# Editing a nanobody against ribosomal RNA methyltransferase B

Our target was ribosomal RNA small subunit methyltransferase B from Pseudomonadota, or rather the portion of it given below. The site was a largely helical face, rich in leucine and bordered by arginine and lysine. The binder was a nanobody of 118 residues.

Target sequence: MKKQRNLRSMAAQAVEQVVEQGQSLSNILPPLQQKVSDKDKALLQELCFGVLRTLSQLDWLINKLMARPMTGKQRTVHYLIMVGLYQLLYTRIPPHAALAENG

Starting nanobody: EVQLVESGGGLVQPGGSLRLSCAASGYTSSIILIGWYRQAPGKGREFVAAILSTGITYYADSVKGRFTISRDNSKNTVYLQMNSLRAEDTAVYYCAALTQRGTPEFYWGQGTQVTVSS

This is the structural model for those sequences.
């Protein structure tokens, strides 16, 4: 749970910087990858590029799921939900669950 | 927090049908997506089907036309109707949920075995 939350949070923050602040993913992603294990570097990259590649679809889905737009402090939560939806609907590698960590 | 309990797995002949159930309990108003994943021996876990809180459904290509996901909100239960079952559908089937309460969280059931064999 906390390990998966950290990786998703990093991806969400990176995507938020690209979309909201006009940052370049090629500048943001390498420093973030240095903060994770080698096996997680590829997943972090897939999450960031995958979400950006499907951004309009994910944004449409979130707007259908949420009663009101997320603004201010909740804006990062918007991108966390995007990453979660991407993992569940578009990748074949499911996110780790809290139950799996108990095994 | 949310708990998910799968049921309905078993042994079935090729061409047969099964209906899986996923009963959700706990803070179920936070669920924004609930779906099914499966894992065959020696393979990775793969997406099967999902239903959003809006009623929108998604299916993996390998199950389109044979499987139907549905929801009974009065019972907080999601169903996977599996028809025209094949040997390659043999797997442990897991229910999963994405919730949103402050931050998004993932929850998994413990799985139910589906075996398609003569």
């Amino acid at each position: 749970m906390k390990k998966q939350r950290n990786l998703r949070s990093m991806a969400a923050q990176a995507v938020e910087q690209v979309v909201e602040q006009g940052q370049s993913l090629s500048n943001i992603l390498p420093p973030l990858q240095q903060k994770v294990s080698d096996k997680d570097k590829a997943l972090l990259q897939e999450l960031c590029f995958g979400v950006l590649r499907t951004l309009s679809q994910l944004d449409w889905l979130i707007n259908k799921l949420m009663a009101r737009p997320m603004t201010g402090k909740q804006r990062t939560v918007h991108y966390l939900i995007m990453v979660g939806l991407y993992q569940l609907l578009y990748t074949r590698i499911p996110p780790h669950a809290a139950l799996a960590e108990n095994g | 927090e949310v708990q998910l309990v799968e049921s309905g797995g078993g042994l079935v002949q090729p061409g047969g049908s099964l209906r899986l159930s996923c009963a959700a309990s706990g803070y179920t108003s936070s669920i924004i997506l609930i779906g099914w994943y499966r894992q065959a021996p020696g393979k990775g876990r793969e997406f099967v089907a999902a239903i959003l809180s809006t009623g929108i459904t998604y299916y993996a290509d390998s199950v389109k036309g044979r499987f139907t996901i549905s929801r009974d909100n009065s019972k907080n239960t999601v169903y996977l109707q599996m028809n025209s079952l094949r040997a390659e559908d043999t797997a442990v089937y897991y229910c999963a949920a994405l919730t949103q309460r402050g931050t998004p969280e993932f929850y998994w059931g413990q799985g139910t075995q589906v075996t398609v064999s003569s």

I'll number each chain sequentially, without an antibody numbering scheme. Every structure here was computed, so every effect on binding is a prediction, not a measurement. A script chose the edits, and each variant was compared with the best design so far, which I'll call the baseline.

## The binder's loops on the helical face

We began with T103D, E105W and F106W, which the model said weakened the interface. In the binder's CDR3, Thr103 had made no steady contact, Glu105 had formed a salt bridge to target Arg5, and Phe106 had rested against target Arg8, Gly84, Leu88 and Pro95. The variant could not be placed with confidence. Two adjacent tryptophans may have been too bulky, and neither could supply a salt bridge.

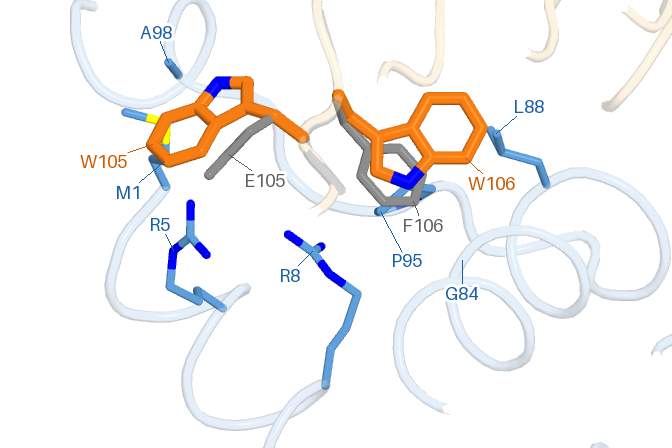
F106W and E105W are overlaid on the baseline pose near Arg5, Arg8 and Leu88, with old side chains gray, new ones orange and target residues blue. Here and below, any dashes link polar atoms that lie close in one sampled model; the description keeps to bonds found in a majority of the models.

After L33R, L52V and Y58L, the binder showed a predicted loss in affinity. Its Leu33, in CDR1, had touched target Leu89, while in CDR2 its Leu52 had met target Leu65 and its Tyr58 target Leu61 and Leu89. No reliable pose emerged. Putting a charge among those leucines while shortening or trimming two other side chains plausibly spoiled the packing.

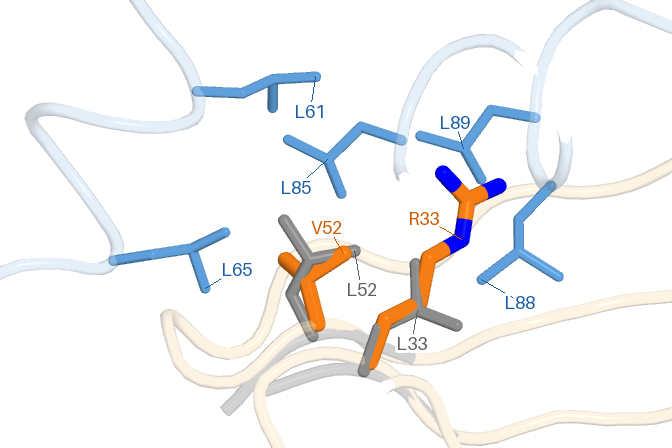
L33R and L52V are overlaid on the baseline pose beside target Leu65 and Leu89.

The computed outcome of I32P with Q100D was a less stable complex. Binder Ile32 had leaned on target Leu65, and binder Gln100 on target Ile81. Proline constrains a loop and aspartate is a poor partner for a hydrocarbon, so either might explain why the pose became uncertain.

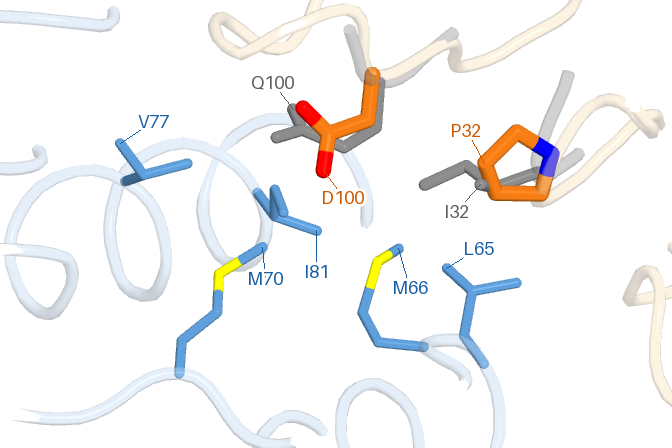
Q100D and I32P appear with target Leu65, Val77 and Ile81.

Following I32L, L52I and P104I, the binder was predicted to bind more strongly. Its Leu32 kept target Leu65 and also reached Met66 and Ile81. Its Ile52 stayed on target Leu65, and its Ile104 took over the proline's contacts with target Leu80 and Ile81. Elsewhere, binder Gln100 picked up target Val77, and binder Thr54 let go of Leu65. The wider hydrophobic reach at 32 is a tempting explanation, but the edits came together. All three went into the new baseline.

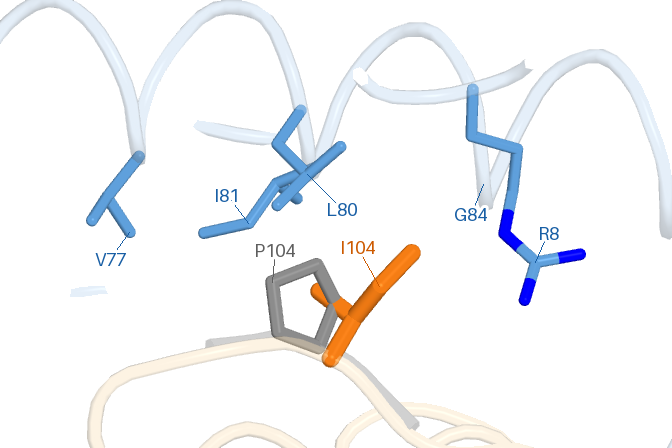
P104I appears with target Leu80, Ile81 and Gly84.

## The target's leucine patch and its surroundings

When introduced into this binder, Y58Q and L98D severely impaired predicted binding. Binder Tyr58 had covered target Leu61 and Leu89, and binder Leu98, in CDR3, had sat against target Gly84 and Leu85. The model found no convincing arrangement. Polar groups are costly to bury without hydrogen-bonding partners, and this surface probably offered too few.

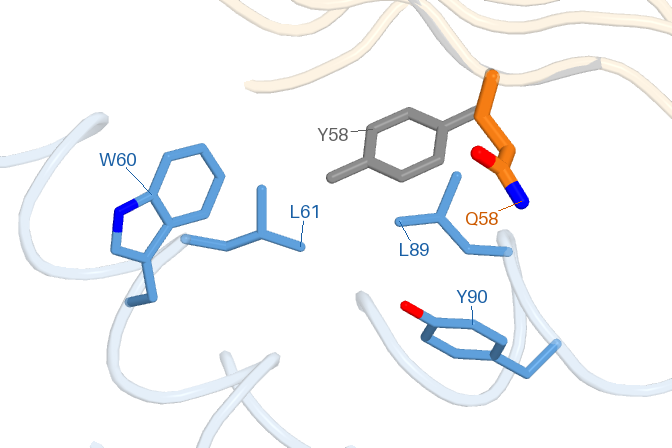
Y58Q is overlaid on the baseline pose near target Leu61 and Leu89.

Now consider L32Y, Y58N and E105K, which sharply weakened predicted affinity and left the pose unresolved. The binder's Leu32 gave way to a large ring where it had met target Leu65, Met66 and Ile81, and its Tyr58 to a small amide by target Leu61 and Leu89. The glutamate paired with target Arg5 became a lysine, likely to repel it. Any of these could have contributed.

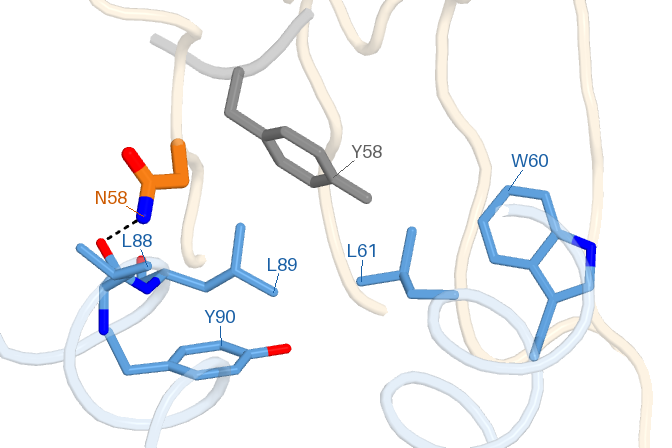
Y58N appears with target Trp60, Leu61 and Leu89.

The model said L33M, T54W and E105W greatly weakened the interface. Binder Leu33 had contacted target Leu88 and Leu89, while binder Thr54 had only grazed target Lys64. Binder Glu105 again lost the charge that paired it with Arg5. With no dependable pose to inspect, I can only suggest that the added hydrophobic bulk did not fit.

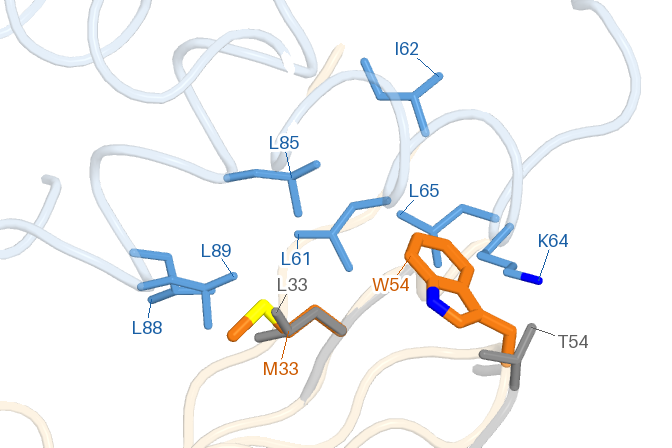
L33M and T54W are overlaid on the baseline pose near target Lys64, Leu88 and Leu89.

After I56M, I104D and F106H, the binder showed a large loss in computed affinity and no clear placement. Its Ile56 had touched target Trp60, and its Ile104 target Leu80 and Ile81. Its Phe106 had both packed against the target and made a backbone hydrogen bond to target Ala98. An aspartate facing those two aliphatic residues is my main suspect, though it was not tested alone.

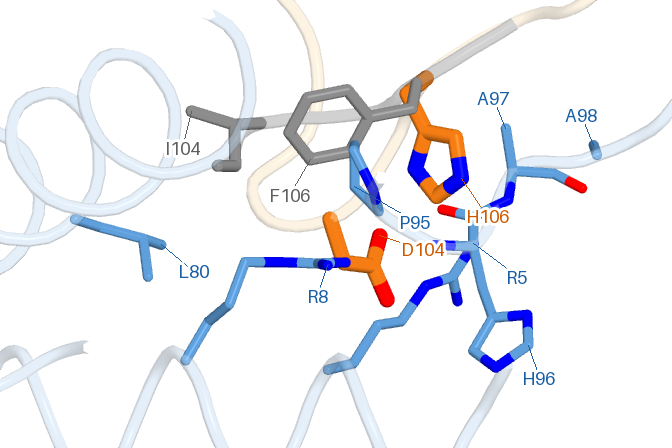
F106H and I104D are overlaid on the baseline pose near target Arg8, Leu80 and Pro95.

The predicted outcome of I52L with Y58F was a more stable complex. The binder's restored Leu52 still met target Leu65, and its Phe58 kept target Leu61 and Leu89. Binder Thr54 now packed against target Lys64 and Leu65. Dropping the hydroxyl while keeping the ring may suit a leucine surface, although the edit at 52 could matter as much. Both edits were carried into the baseline.

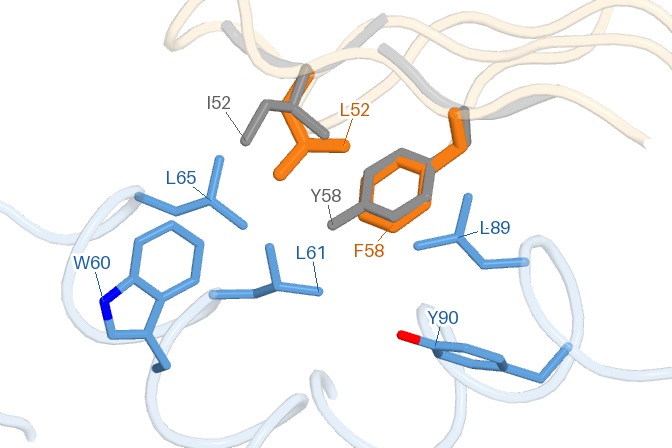
Y58F and I52L appear with target Leu61, Leu65 and Leu89.

## CDR2 and the far end of CDR3

Following S53N and I104L, the binder was expected to bind far more weakly. Its Ser53 had only brushed target Leu65, and its Ile104 had lain on target Leu80 and Ile81. These look like mild edits, yet no trustworthy pose remained. Isoleucine branches closer to the backbone than leucine, so shape may have mattered, but the contacts don't settle it.

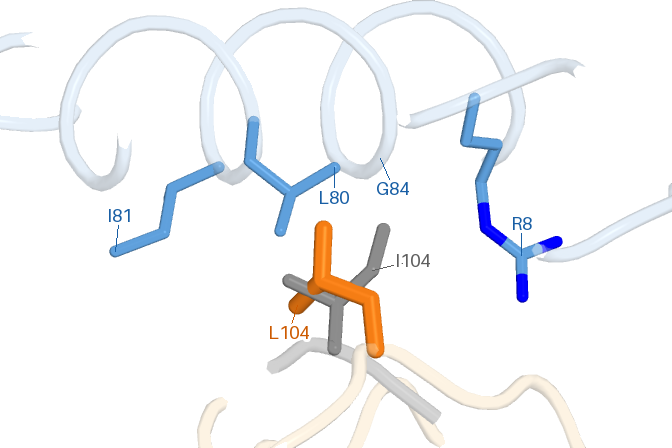
I104L appears with target Arg8, Leu80 and Ile81.

When introduced together, I56L and F106K badly impaired modelled binding. Binder Ile56 had contacted target Trp60 and Lys64. Binder Phe106 had met target Arg8, Gly84, Leu88 and Pro95, with its backbone bonded to target Ala98. The variant had no well-defined pose. Losing the ring may have been costly with the rest of the loop unchanged, but the edit at 56 could also have been responsible.

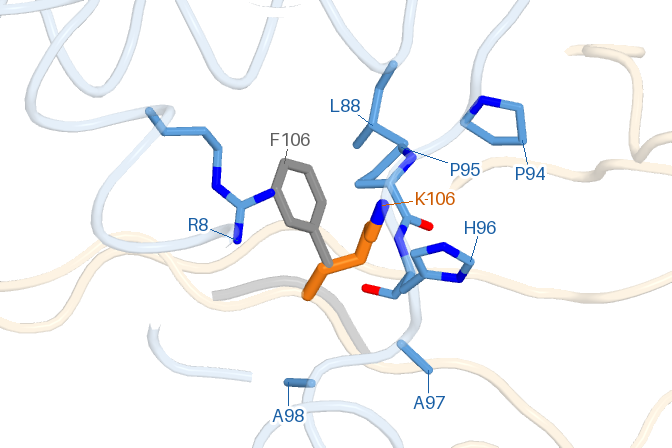
F106K is overlaid on the baseline pose near target Arg8, Leu88 and Pro95.

Take S53D and Y107K next, which greatly reduced predicted affinity. Binder Ser53 had been at the fringe of target Leu65, and binder Tyr107 had rested on target Ala98. Both edits put charges near nonpolar side chains, which might be why the model could no longer place the binder.

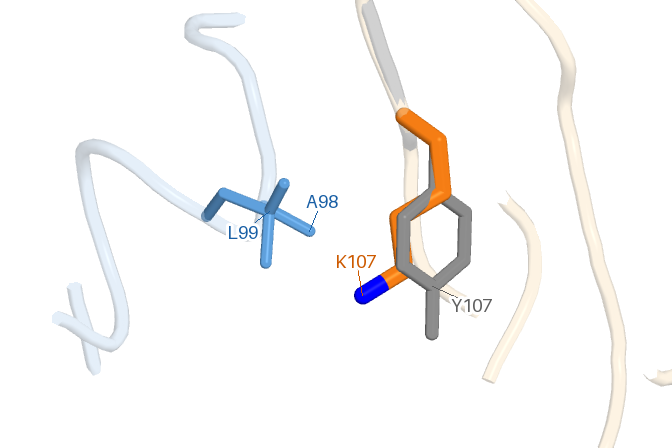
Y107K is overlaid on the baseline pose beside target Ala98 and Leu99.

The model said F58S and L98I weakened the interface substantially. Binder Phe58 had spanned target Leu61 and Leu89, and binder Leu98 had lain against target Gly84, Leu85 and Leu88. The pose was again doubtful. Serine could hardly cover what the ring had covered, and every variant that gave up a ring at 58 had fared worse, though always alongside other edits.

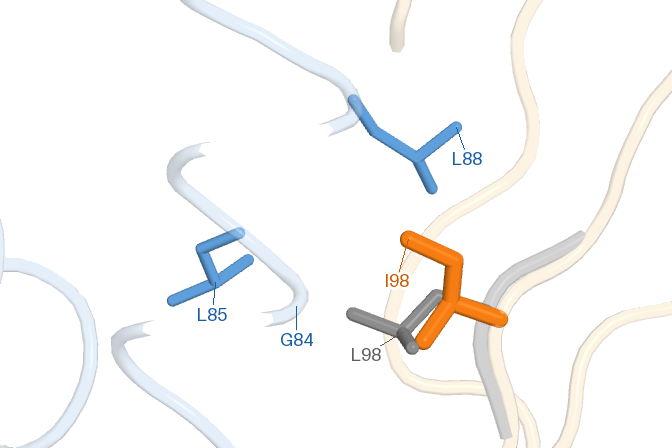
L98I is overlaid on the baseline pose beside target Gly84, Leu85 and Leu88.

After F106K and Y107P, the binder showed a large gain in predicted affinity. Its Phe106 lost all its packing and the backbone bond to target Ala98, and position 107 also left Ala98. Neither new residue held a steady contact. Instead the pose shifted: binder Gly102 made a backbone hydrogen bond to target Arg8, binder Ile104 packed against that arginine, and binder Leu33 gained target Leu88. The binder gave up contacts from its Ile56 to Lys64, its Leu98 to Leu88 and its Gln100 to Val77.

Remember that F106K had fared badly alongside I56L, so context evidently mattered. My inference is that proline, perhaps helped by lysine, reshaped CDR3 and presented other residues to the target. Both edits joined the baseline.

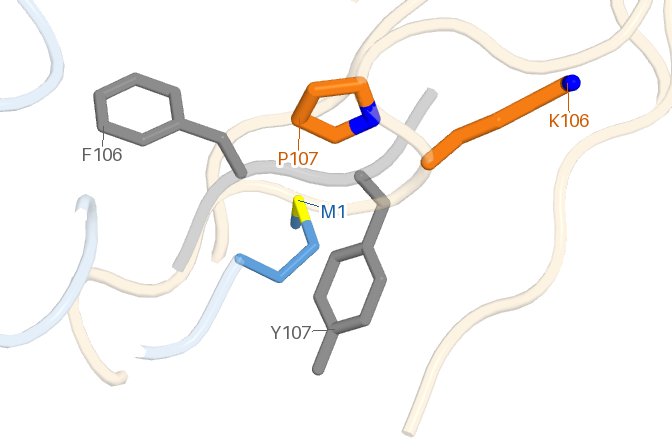
F106K and Y107P appear with target Met1, with the old binder laid onto the new pose.

## Around the target's Arg8 and Leu65

The computed outcome of I56R with I104Q was a much less stable complex, with no assured pose. Binder Ile56 by now made only glancing contact with target Leu61, while binder Ile104 sat against target Arg8 and Leu88. Glutamine probably matched that leucine and the arginine's hydrocarbon stem less well, though the new charge at 56 may also have hurt.

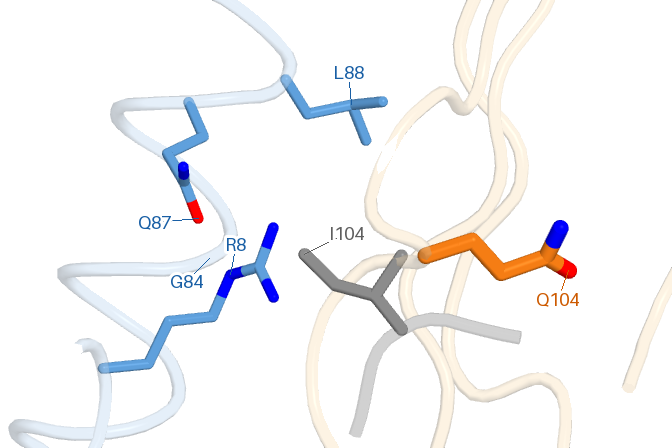
I104Q appears with target Arg8, Gln87 and Leu88.

Following L32A, L52S and F58Y, the binder was predicted to bind far more weakly, in a shifted pose. Its Ala32 only skimmed target Leu65 and Met66 and missed Ile81. Its Ser52 still touched target Leu65, and its Tyr58 kept target Leu61 but lost Leu89. Binder Leu33 moved from Leu89 to Leu65, binder Thr54 left Leu65, and the bond from binder Gly102 to Arg8 disappeared. Shrinking two leucines plausibly unseated the binder.

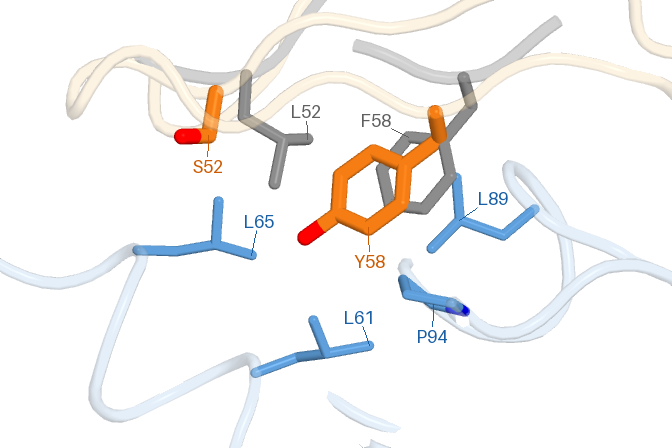
F58Y and L52S appear with target Leu61, Leu65 and Leu89.

When introduced into the baseline, T99D and I104Q strongly impaired predicted binding. The pose shifted, and binder Asp99, like the threonine before it, scarcely reached target Ile81. Binder Gln104 kept target Arg8 and Leu88 and even added a hydrogen bond to target Gln87. The contacts alone don't explain the loss, but pulling two more polar groups away from water may have cost more than that bond repaid.

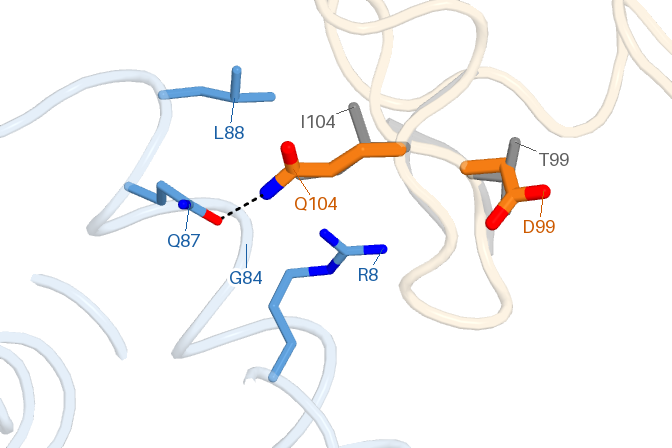
I104Q and T99D appear with target Arg8, Gln87 and Leu88.

Consider I104P and P107Y, which weakened computed affinity by a wide margin. Both restored starting residues, and the pose became unreliable. The binder lost the isoleucine that had met target Arg8 and Leu88, along with Pro107, which had no steady contact. That would fit one residue supplying packing and the other shaping the loop, though we can't separate them here.

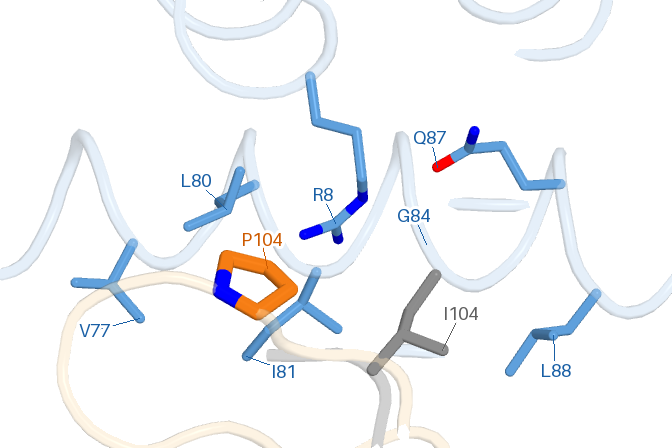
I104P is overlaid on the baseline pose near target Arg8 and Leu88.

The model said L32F and G102K weakened the interface drastically, and it offered no credible pose. Binder Leu32 had fitted against target Leu65, Met66 and Ile81, where a ring may be too large. Binder Gly102 had made the backbone bond to target Arg8. Lysine would restrict that backbone and bring a like charge toward the arginine.

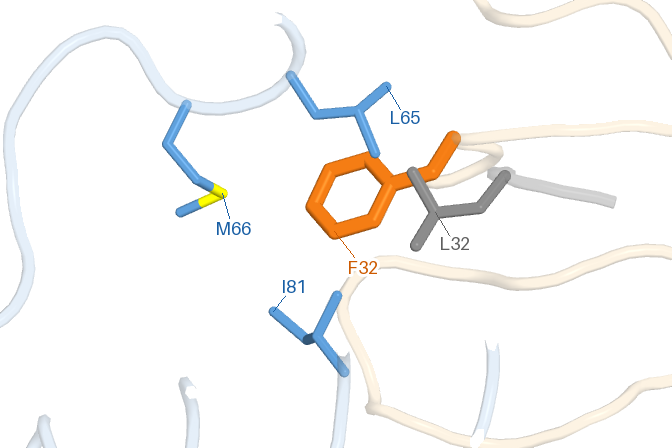
L32F appears with target Leu65, Met66 and Ile81.

## What this target wants from a binder

The best design overall was the one reached with F106K and Y107P, which also carried I32L, Y58F and P104I. It was predicted to bind far better than the start, with a confidently modelled interface.

Final nanobody: EVQLVESGGGLVQPGGSLRLSCAASGYTSSILLIGWYRQAPGKGREFVAAILSTGITFYADSVKGRFTISRDNSKNTVYLQMNSLRAEDTAVYYCAALTQRGTIEKPWGQGTQVTVSS

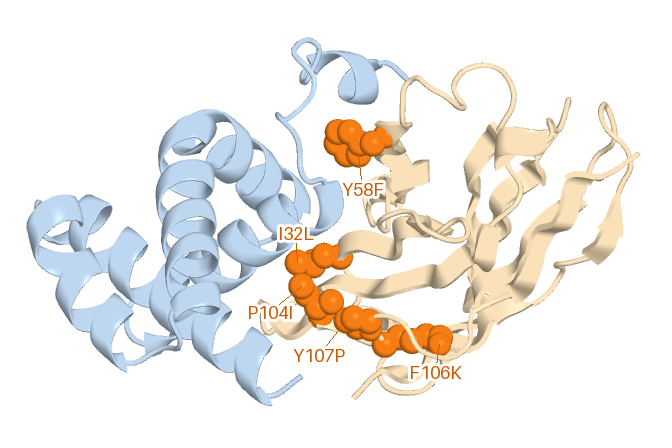
The whole final complex has the target in pale blue, the binder in pale orange and side chains that differ from the start as orange spheres.

The predictions favored close hydrophobic packing. On the binder, that meant leucine at 32 for target Leu65, Met66 and Ile81, and leucine at 52, beside Thr54, for Leu65. It meant leucine at 33 for target Leu88 and Leu89, and an aromatic ring at 58, phenylalanine in the best design, for Leu61 and Leu89. Two framework residues, never edited, contributed too: Phe47 met target Leu89, and Tyr37 packed against target Leu88 and hydrogen-bonded to its backbone.

In CDR3, the predictions favored leucine at 98 against target Gly84 and Leu85, glycine at 102 for the backbone bond to Arg8, and isoleucine at 104 against Arg8 and Leu88. They also favored Lys106 with Pro107, apparently for loop shape.

They went against variants with charged or small polar residues at the binder's hydrophobic positions, with rings or alanine at 32, or with tryptophans added at the rim. Even swapping leucine and isoleucine was not reliably harmless. Because edits always came in groups, these are patterns across variants, and whether any of the designs binds remains unknown.